# A two-helix minibinder meets a Campylobacter YopX protein

The starting design is a 65-residue minibinder whose two helices, joined by a loop, lie across strands and a helical stretch of a YopX protein domain-containing protein from Campylobacter.

Target sequence: MKLKDFDFRIADKEKARDYIYHFDPKKFMEKMLIDTSLYETLELELWSGVCDKRGFRIYEGDIIECEAKITGLYKKVRGSVIFKDRCFYVLVNKDIYKLNTLLNIKLLGNIHEKKELLKD

Starting design: SLEDRLEELTSELYRLFSQLKGVSRRMKEQGTKTPEEIAEFKRIFAQFEATLAEFQRTIEALARQ

Co-folded model of the target and the binder:
């Protein structure tokens, strides 16, 4: 059993770091009730149903490197994970590719800590 | 379809999370934690938990296709 295999993640945008909660959801939500300021900065990030090649779960807001099929050929790309139009995609500049069609997915970081990875 | 259901569940999860944040914001701005506010928060949280369980089943079912 993986203690980290929850179907969501909570990120804290203001602290400029990935603040992933792998708590019992009930105990985490009770903490939010006690500290009413926490909700101002937290975002919900859902698990995509996909893991990278090392077994790490890929969530919304993660930055991945992968191979996407572009004009019949697989090419190495890098982008952020989004949910749009009923499924999860990697966003590469202005193009999106379905997460379940990608090869060799490698988790690099997330948009809260390593957004500079997307600007190169 | 499972994809359509995933869209519905995802939208509902974001909506419920936003509602939890809204209750917390009111408590902070008013400086109160009335029994009514606490009950509202817990009710919304129960809906969030139930929706999350269905999301988990749906995403797992999609992975099996």
């Amino acid at each position: 059993m993986k203690l980290k295999d929850f179907d969501f993640r909570i990120a804290d945008k203001e602290k400029a770091r990935d603040y992933i909660y792998h708590f019992d959801p009930k105990k985490f939500m009770e903490k939010m009730l006690i500290d009413t300021s926490l909700y101002e900065t937290l975002e919900l990030e859902l698990w995509s149903g996909v893991c990278d090649k090392r077994g790490f779960r890929i969530y919304e807001g993660d930055i991945i490197e992968c191979e996407a099929k572009i004009t019949g050929l697989y090419k190495k790309v890098r982008g952020s994970v989004i949910f749009k139009d009923r499924c999860f995609y990697v966003l590469v500049n202005k193009d999106i590719y379905k997460l379940n069609t990608l090869l060799n997915i490698k988790l690099l970081g997330n948009i809260h800590e390593k957004k500079e990875l997307l600007k190169d | 379809s499972l994809e359509d259901r995933l869209e519905e569940l995802t939208s509902e999860l974001y909506r419920l999370f936003s509602q939890l944040k809204g209750v917390s914001r009111r408590m902070k701005e008013q400086g109160t934690k009335t029994p009514e506010e606490i009950a509202e928060f817990k009710r919304i949280f129960a809906q969030f938990e139930a929706t999350l369980a269905e999301f988990q089943r749906t995403i797992e079912a999609l992975a099996r296709q």

The binder's first helix runs from the target's Phe83 and Arg86, past its Leu46 and Leu44, to its Thr36 and Tyr39. The second returns over target Met29 toward Phe8 and Trp47. All structures and binding outcomes here are computed predictions, with nothing measured. Each trial mutates the parent sequence, meaning the best design so far.

## Over the target's strands

What does D4Q/F48S do? The design is predicted to bind far worse. In the parent, binder Asp4 forms a salt bridge with target Arg86, and binder Phe48 rests on target Met29 and Leu44. The mutant cannot be placed reliably, so lost hydrophobic packing is only a plausible explanation.

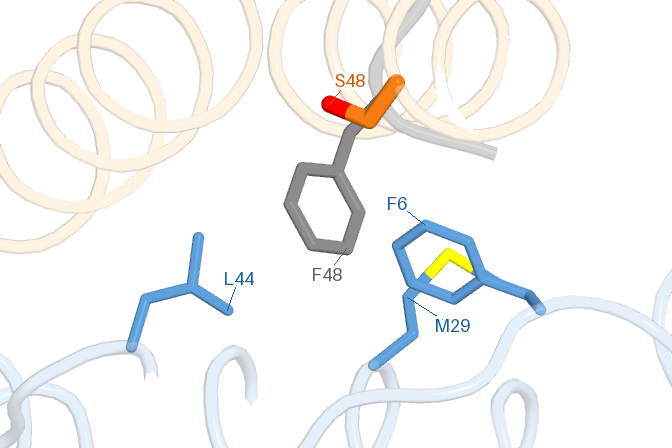
F48S near target Phe6, Met29 and Leu44, with the old side chain gray, the new one orange and target residues blue. Here and below, any dashes link polar atoms that lie close in one sampled model; some don't hold up in repeat predictions, and the text doesn't count them.

How does Y14E/E49D fare? It too is predicted to bind far worse. Binder Tyr14 covers target Leu44 and Leu46 and hydrogen-bonds to Glu60, whereas glutamate finds no lasting contact, perhaps repelled by that acid. Binder position 49 only grazes the target either way.

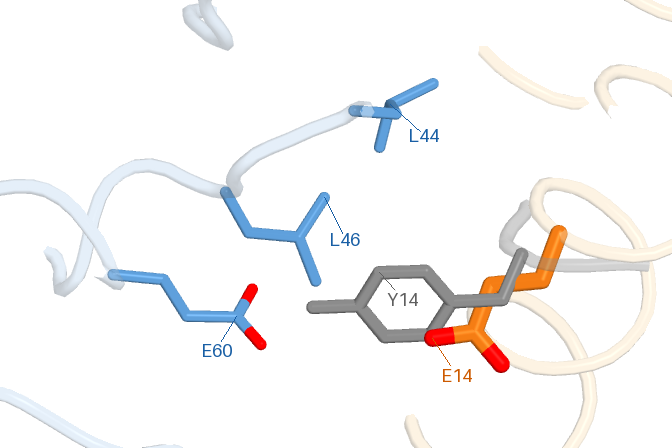
Y14E beside target Leu44, Leu46 and Glu60.

What about T10Q/F55Y? This pair is predicted to bind better and joins the parent sequence. Binder Gln10 keeps threonine's contacts with target Leu46 and Phe83. Binder Tyr55 still lies against target Leu46 and adds a hydrogen bond to the Trp47 backbone. Adding a polar bond without sacrificing packing may help, though neither mutation is tested alone.

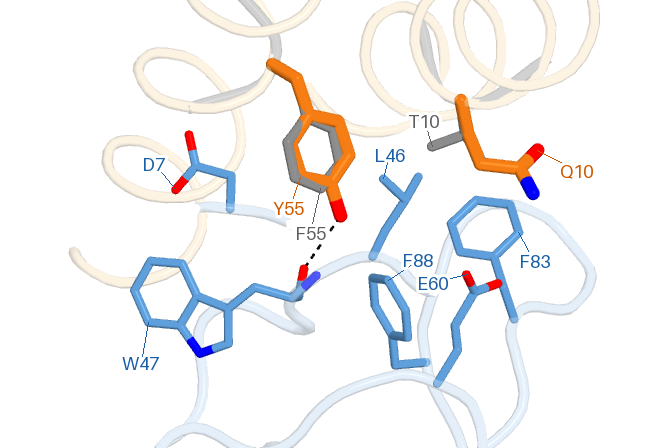
T10Q and F55Y around target Leu46, Trp47 and Phe83.

## Along the first helix and its neighbors

What follows from L20R/R25Q? Predicted binding is far worse. Binder Leu20 originally skims target Met32, and binder Arg25 leans on target Tyr39. The mutant has no trustworthy bound arrangement, so its contacts cannot tell us why.

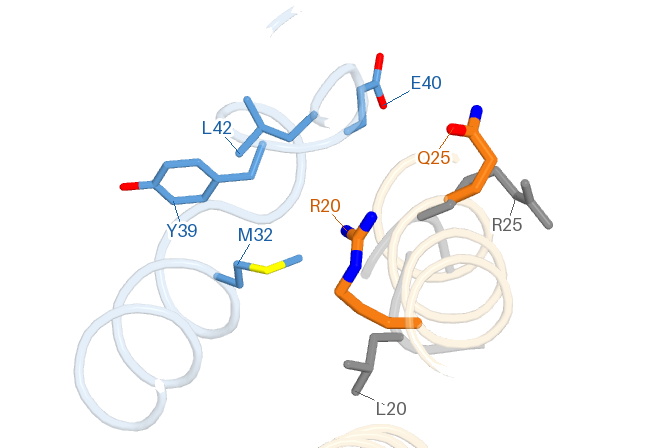
L20R and R25Q near target Met32 and Tyr39.

How does the interface take F17Q/F41Y? The variant is predicted to bind far worse. Binder Phe17 sits among target Ile10, Phe28, Leu42, Glu43 and Leu44. Glutamine reaches only Leu44, and its hydrogen bond to that backbone seems poor compensation for vacating a largely oily site. Binder Tyr41 keeps the old ring's packing partners.

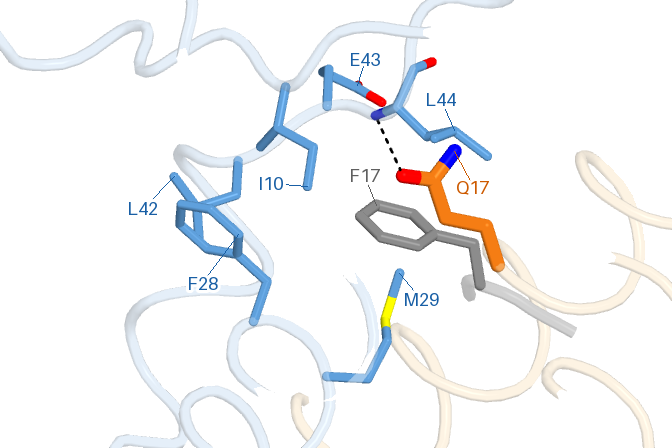
F17Q among target Ile10, Phe28, Leu42 and Leu44.

And L6P/Y14W? Binding is again predicted to be far worse. At binder position 14, tryptophan still touches target Leu44 but loses Leu46 and the hydrogen bonds to Glu60 and the Leu44 backbone. Binder Pro6 gives up leucine's contact with target Phe83 and may also distort the helix.

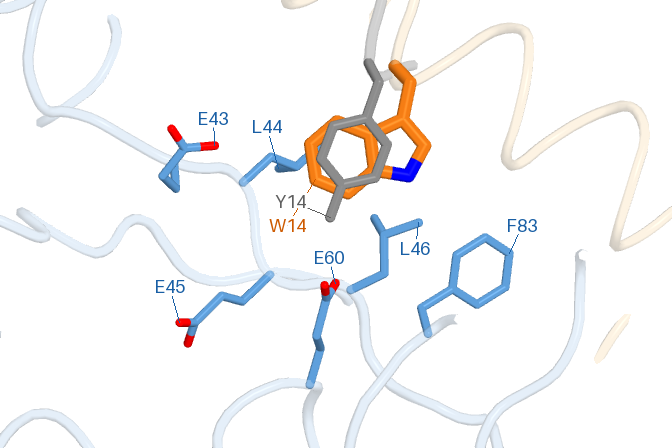
Y14W beside target Leu44, Leu46 and Glu60.

Does E7S/L52F change things? Yes, it is predicted to bind worse. Binder Ser7 gains a hydrogen bond to the target's Arg86 backbone but loses Phe83, while binder Phe52 adds target Phe6 to Asp7 and Phe8. Losses nearby, including binder Asp4's salt bridge, may outweigh those gains.

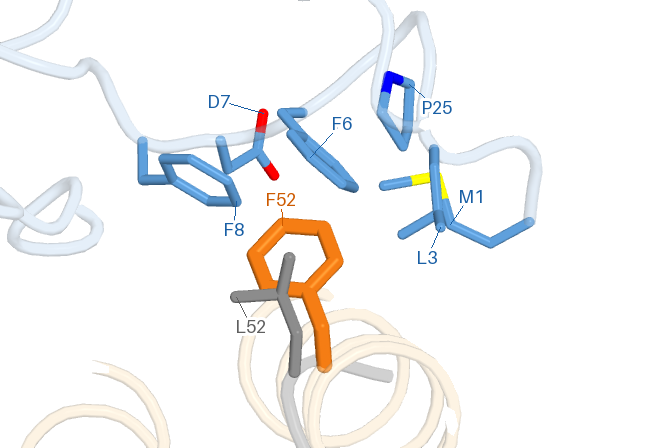
L52F near target Phe6, Asp7 and Phe8.

What happens with K21M/E29W? The result is predicted to bind worse. Binder Lys21 lies along target Tyr39 and hydrogen-bonds to the Leu42 backbone. Methionine's side chain cannot donate that bond and turns to target Met32. Binder Trp29 makes no stable contact, replacing a glutamate that hardly made one.

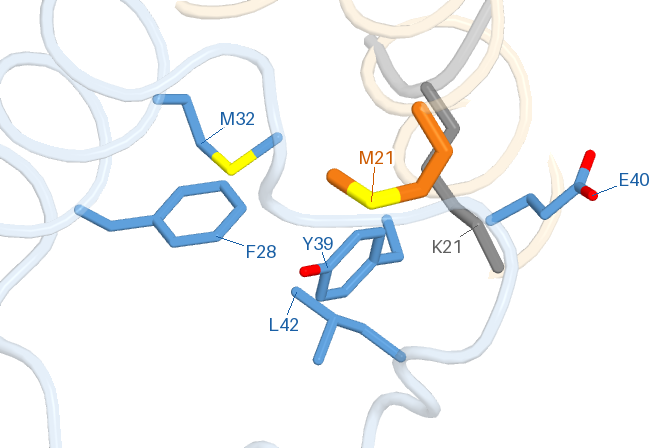
K21M among target Met32, Tyr39 and Leu42.

Where does F17G/S24V lead? It leads to worse predicted binding. Glycine at binder position 17 leaves the phenylalanine's site empty. Binder Val24 trades serine's hydrogen bond to the target's Thr36 backbone for packing against Met32, Thr36 and Tyr39, but the missing ring could mask any benefit.

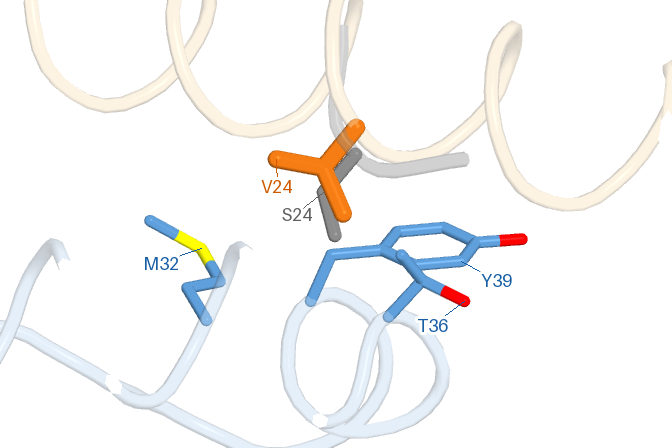
S24V beside target Met32, Thr36 and Tyr39.

How about E3R/Y14K? This design is predicted to bind worse. Binder Lys14 forms a salt bridge with target Glu60 and keeps the bond to the Leu44 backbone, yet loses the packing against that leucine. Binder Arg3 drops glutamate's contact with target Arg86, possibly through charge repulsion.

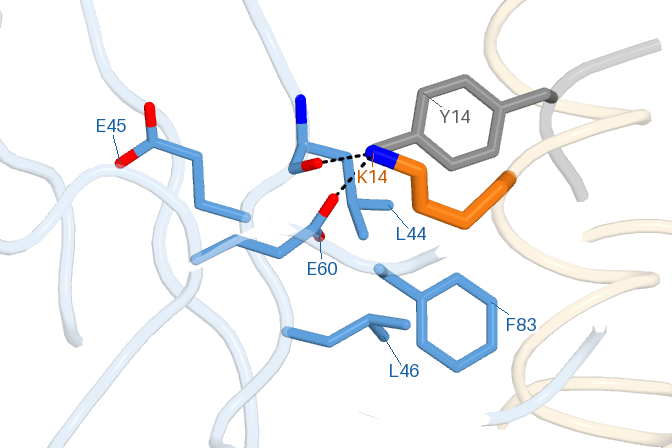
Y14K near target Leu44, Leu46, Glu60 and Phe83.

## The face of the second helix

What does F41Y/F45I bring? It is predicted to bind about as well as the parent, which stays. Binder Tyr41 retains target Met29, Met32 and Leu33 and hydrogen-bonds to the Met29 backbone. Binder Ile45 keeps target Met29 but lets go of Pro25 and Phe28. Tyr41 being tolerated here points to F17Q as the likelier problem in the earlier pairing.

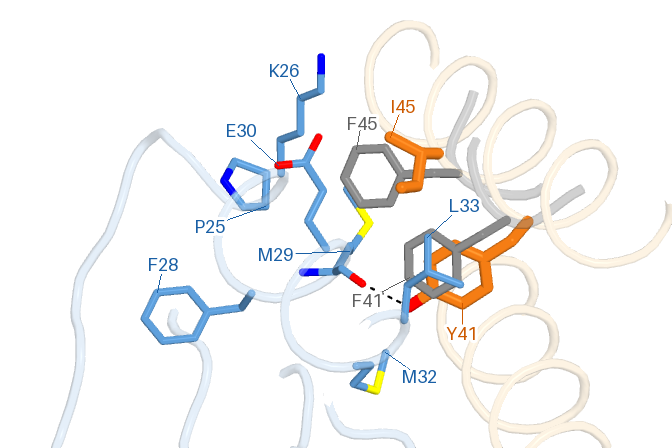
F41Y and F45I along target Pro25, Phe28, Met29, Met32 and Leu33.

How does F48L/A63Y compare? Predicted binding gets worse. Binder Phe48 reaches target Phe8 and Leu44, while the smaller leucine holds neither. Binder Tyr63 picks up target Gly49 and Asn100, but these peripheral contacts apparently cannot replace the central ones.

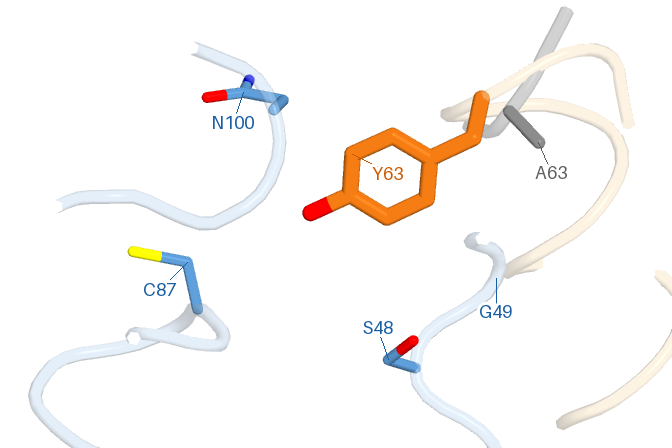
A63Y near target Gly49 and Asn100.

What comes of L6Y/Q56K? Predicted binding is essentially unchanged, and the parent is kept. Binder Tyr6 loses leucine's packing against target Phe83, and binder Lys56 loses glutamine's hydrogen bond to target Asp7. Those contacts may be dispensable, or offset by new ones from binder Gln10 and Tyr14.

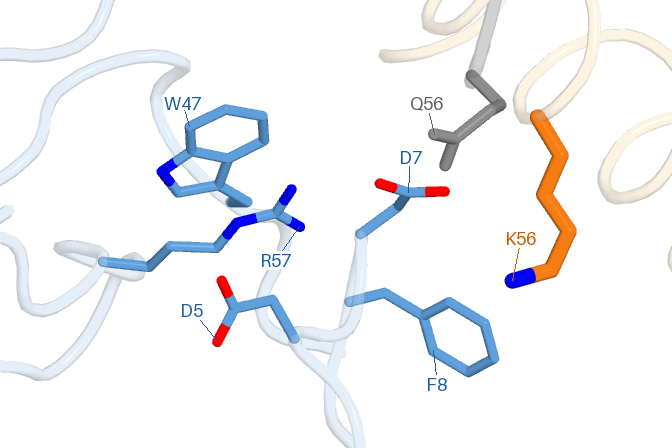
Q56K beside target Asp7 and Phe8.

And what of F41L/K42M? It is predicted to bind far worse. Binder Leu41 keeps target Met29 and Leu33 but misses Met32, while binder position 42 touches Met29 as before. Lys33 in the binder's loop also loses its hydrogen bond to the target's Ile34 backbone. An aromatic ring at 41 may seat this end, though the contact changes are modest for such a drop.

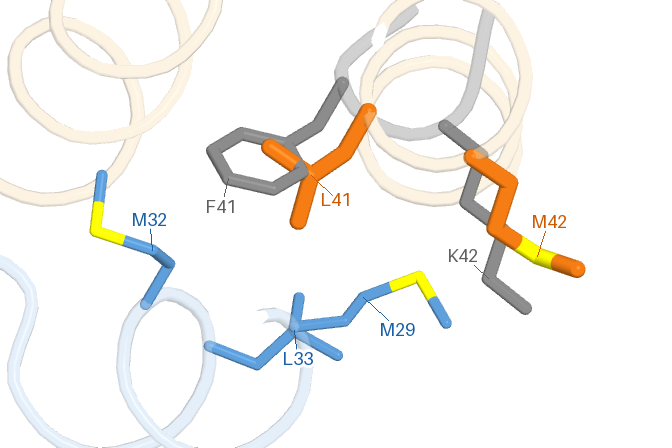
F41L and K42M against target Met29, Met32 and Leu33.

## Around the target's Tyr39 and Arg86

What is the effect of S24L/K28H? The design is predicted to bind better and becomes the parent sequence. Binder Leu24 exchanges serine's hydrogen bond for packing against target Met32 and Tyr39, both suitable partners for a nonpolar side chain. Binder His28 gives up lysine's salt bridge with target Glu40 but hydrogen-bonds to Thr36 and the Ser37 backbone.

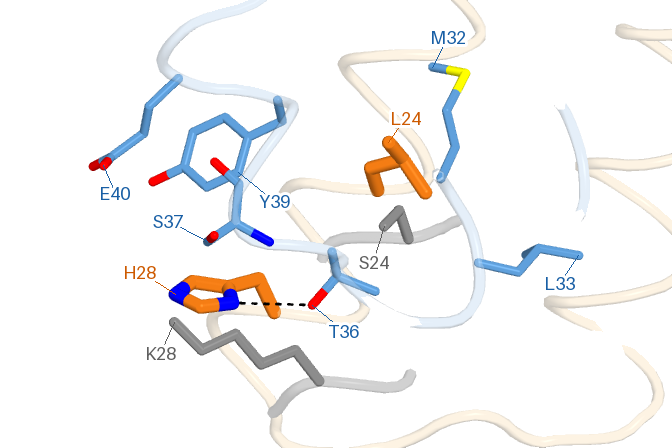
S24L and K28H near target Met32, Thr36, Ser37, Tyr39 and Glu40.

How does E7A/A63M turn out? It is predicted to bind better, and both mutations carry forward. Binder Ala7 still touches target Arg86, without glutamate's salt bridge, and binder Met63 merely brushes target Arg57 where alanine had no regular partner. The contacts do not explain the gain.

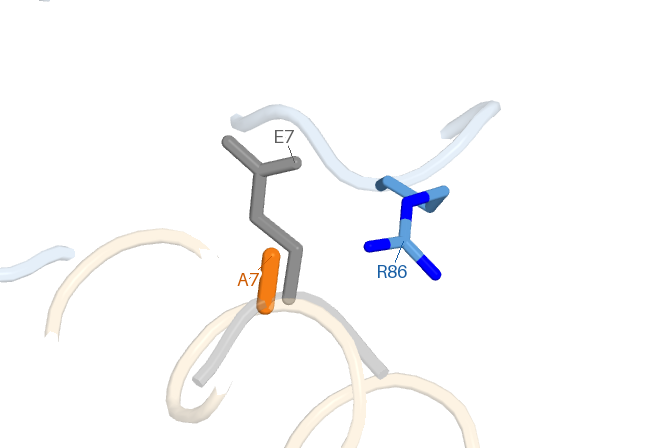
E7A beside target Arg86.

What happens under Q10N/K21D? Predicted binding becomes far worse. Binder Lys21 now pairs with target Glu43 as well as bonding to the Leu42 backbone. Aspartate loses both interactions and brings a negative charge close to target Glu40. The shorter Asn10 of the binder keeps target Phe83 but not Leu46 or Phe88, so either mutation could contribute.

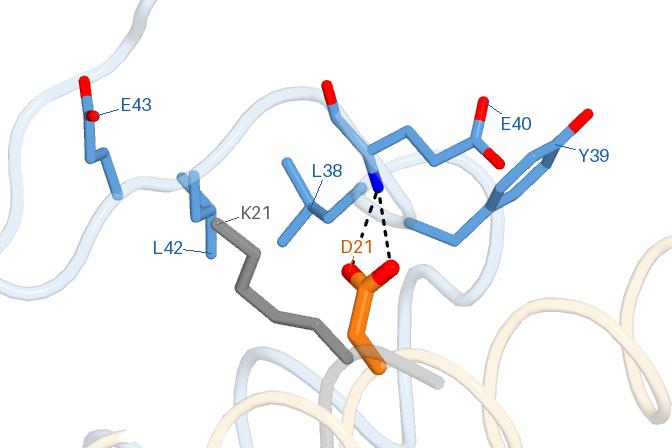
K21D among target Tyr39, Glu40, Leu42 and Glu43.

What does K21E/L52I show? This variant is also predicted to bind far worse. Binder Ile52 touches target Phe8 just as leucine does, but binder Glu21 retains only target Tyr39. Together with the methionine and aspartate trials, this suggests that the acidic patch prefers a positively charged hydrogen-bond donor.

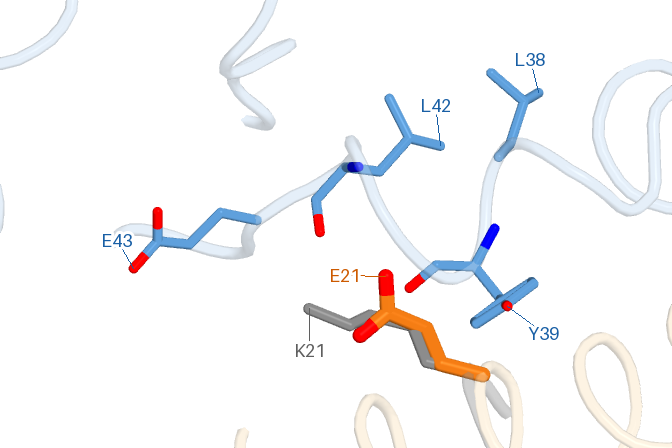
K21E near target Tyr39, Leu42 and Glu43.

What if Q10T/L24S restores two starting residues? The design is predicted to bind far worse. Binder Thr10 keeps target Leu46, Phe83 and Phe88. Binder Ser24 regains its hydrogen bond to the target's Thr36 backbone but surrenders packing against Met32, Leu33, Thr36 and Tyr39, which looks like the larger cost.

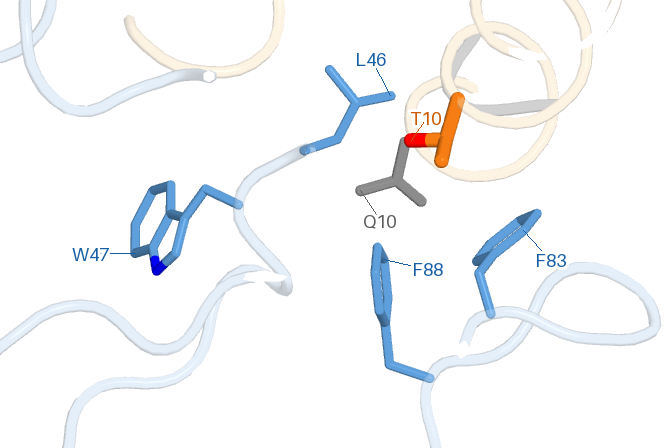
Q10T beside target Leu46, Phe83 and Phe88.

## The whole interface

The best design carries E7A/T10Q/S24L/K28H/F55Y/A63M. It is predicted to bind far better than the start, with a confidently modelled interface.

Final sequence: SLEDRLAELQSELYRLFSQLKGVLRRMHEQGTKTPEEIAEFKRIFAQFEATLAEYQRTIEALMRQ

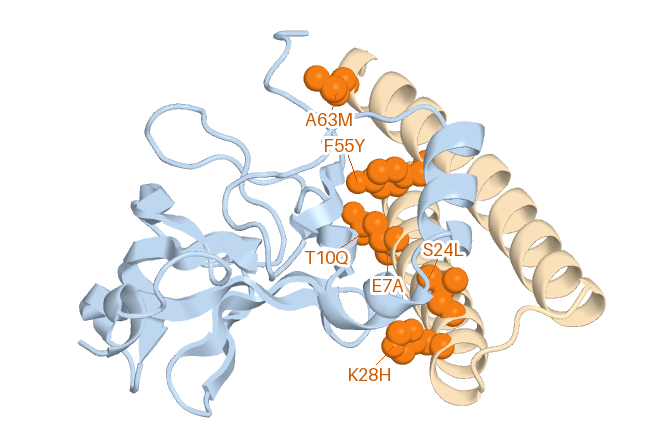
The final complex, with the target pale blue, the binder pale orange and side chains that differ from the start as orange spheres.

Because mutations come in pairs, the preferences of single positions are inferences. The predictions favor an aromatic center on the binder: Phe17 and Phe48 around target Leu44, and Tyr14 combining packing there with a hydrogen bond to target Glu60. Against the target's helical stretch, they favor phenylalanine or tyrosine at binder position 41, and nonpolar Leu24 alongside hydrogen-bonding His28. Binder Lys21 suits the target's Leu42 backbone and Glu43, while binder Gln10 and Tyr55 together suit the surface around target Leu46.

The changes to avoid in the binder are acids at 14 or 21, smaller side chains in place of the rings at 17, 41 and 48, and probably proline within the first helix. In these predictions, a new hydrogen bond or a contact at the edge seldom makes up for lost packing in the middle.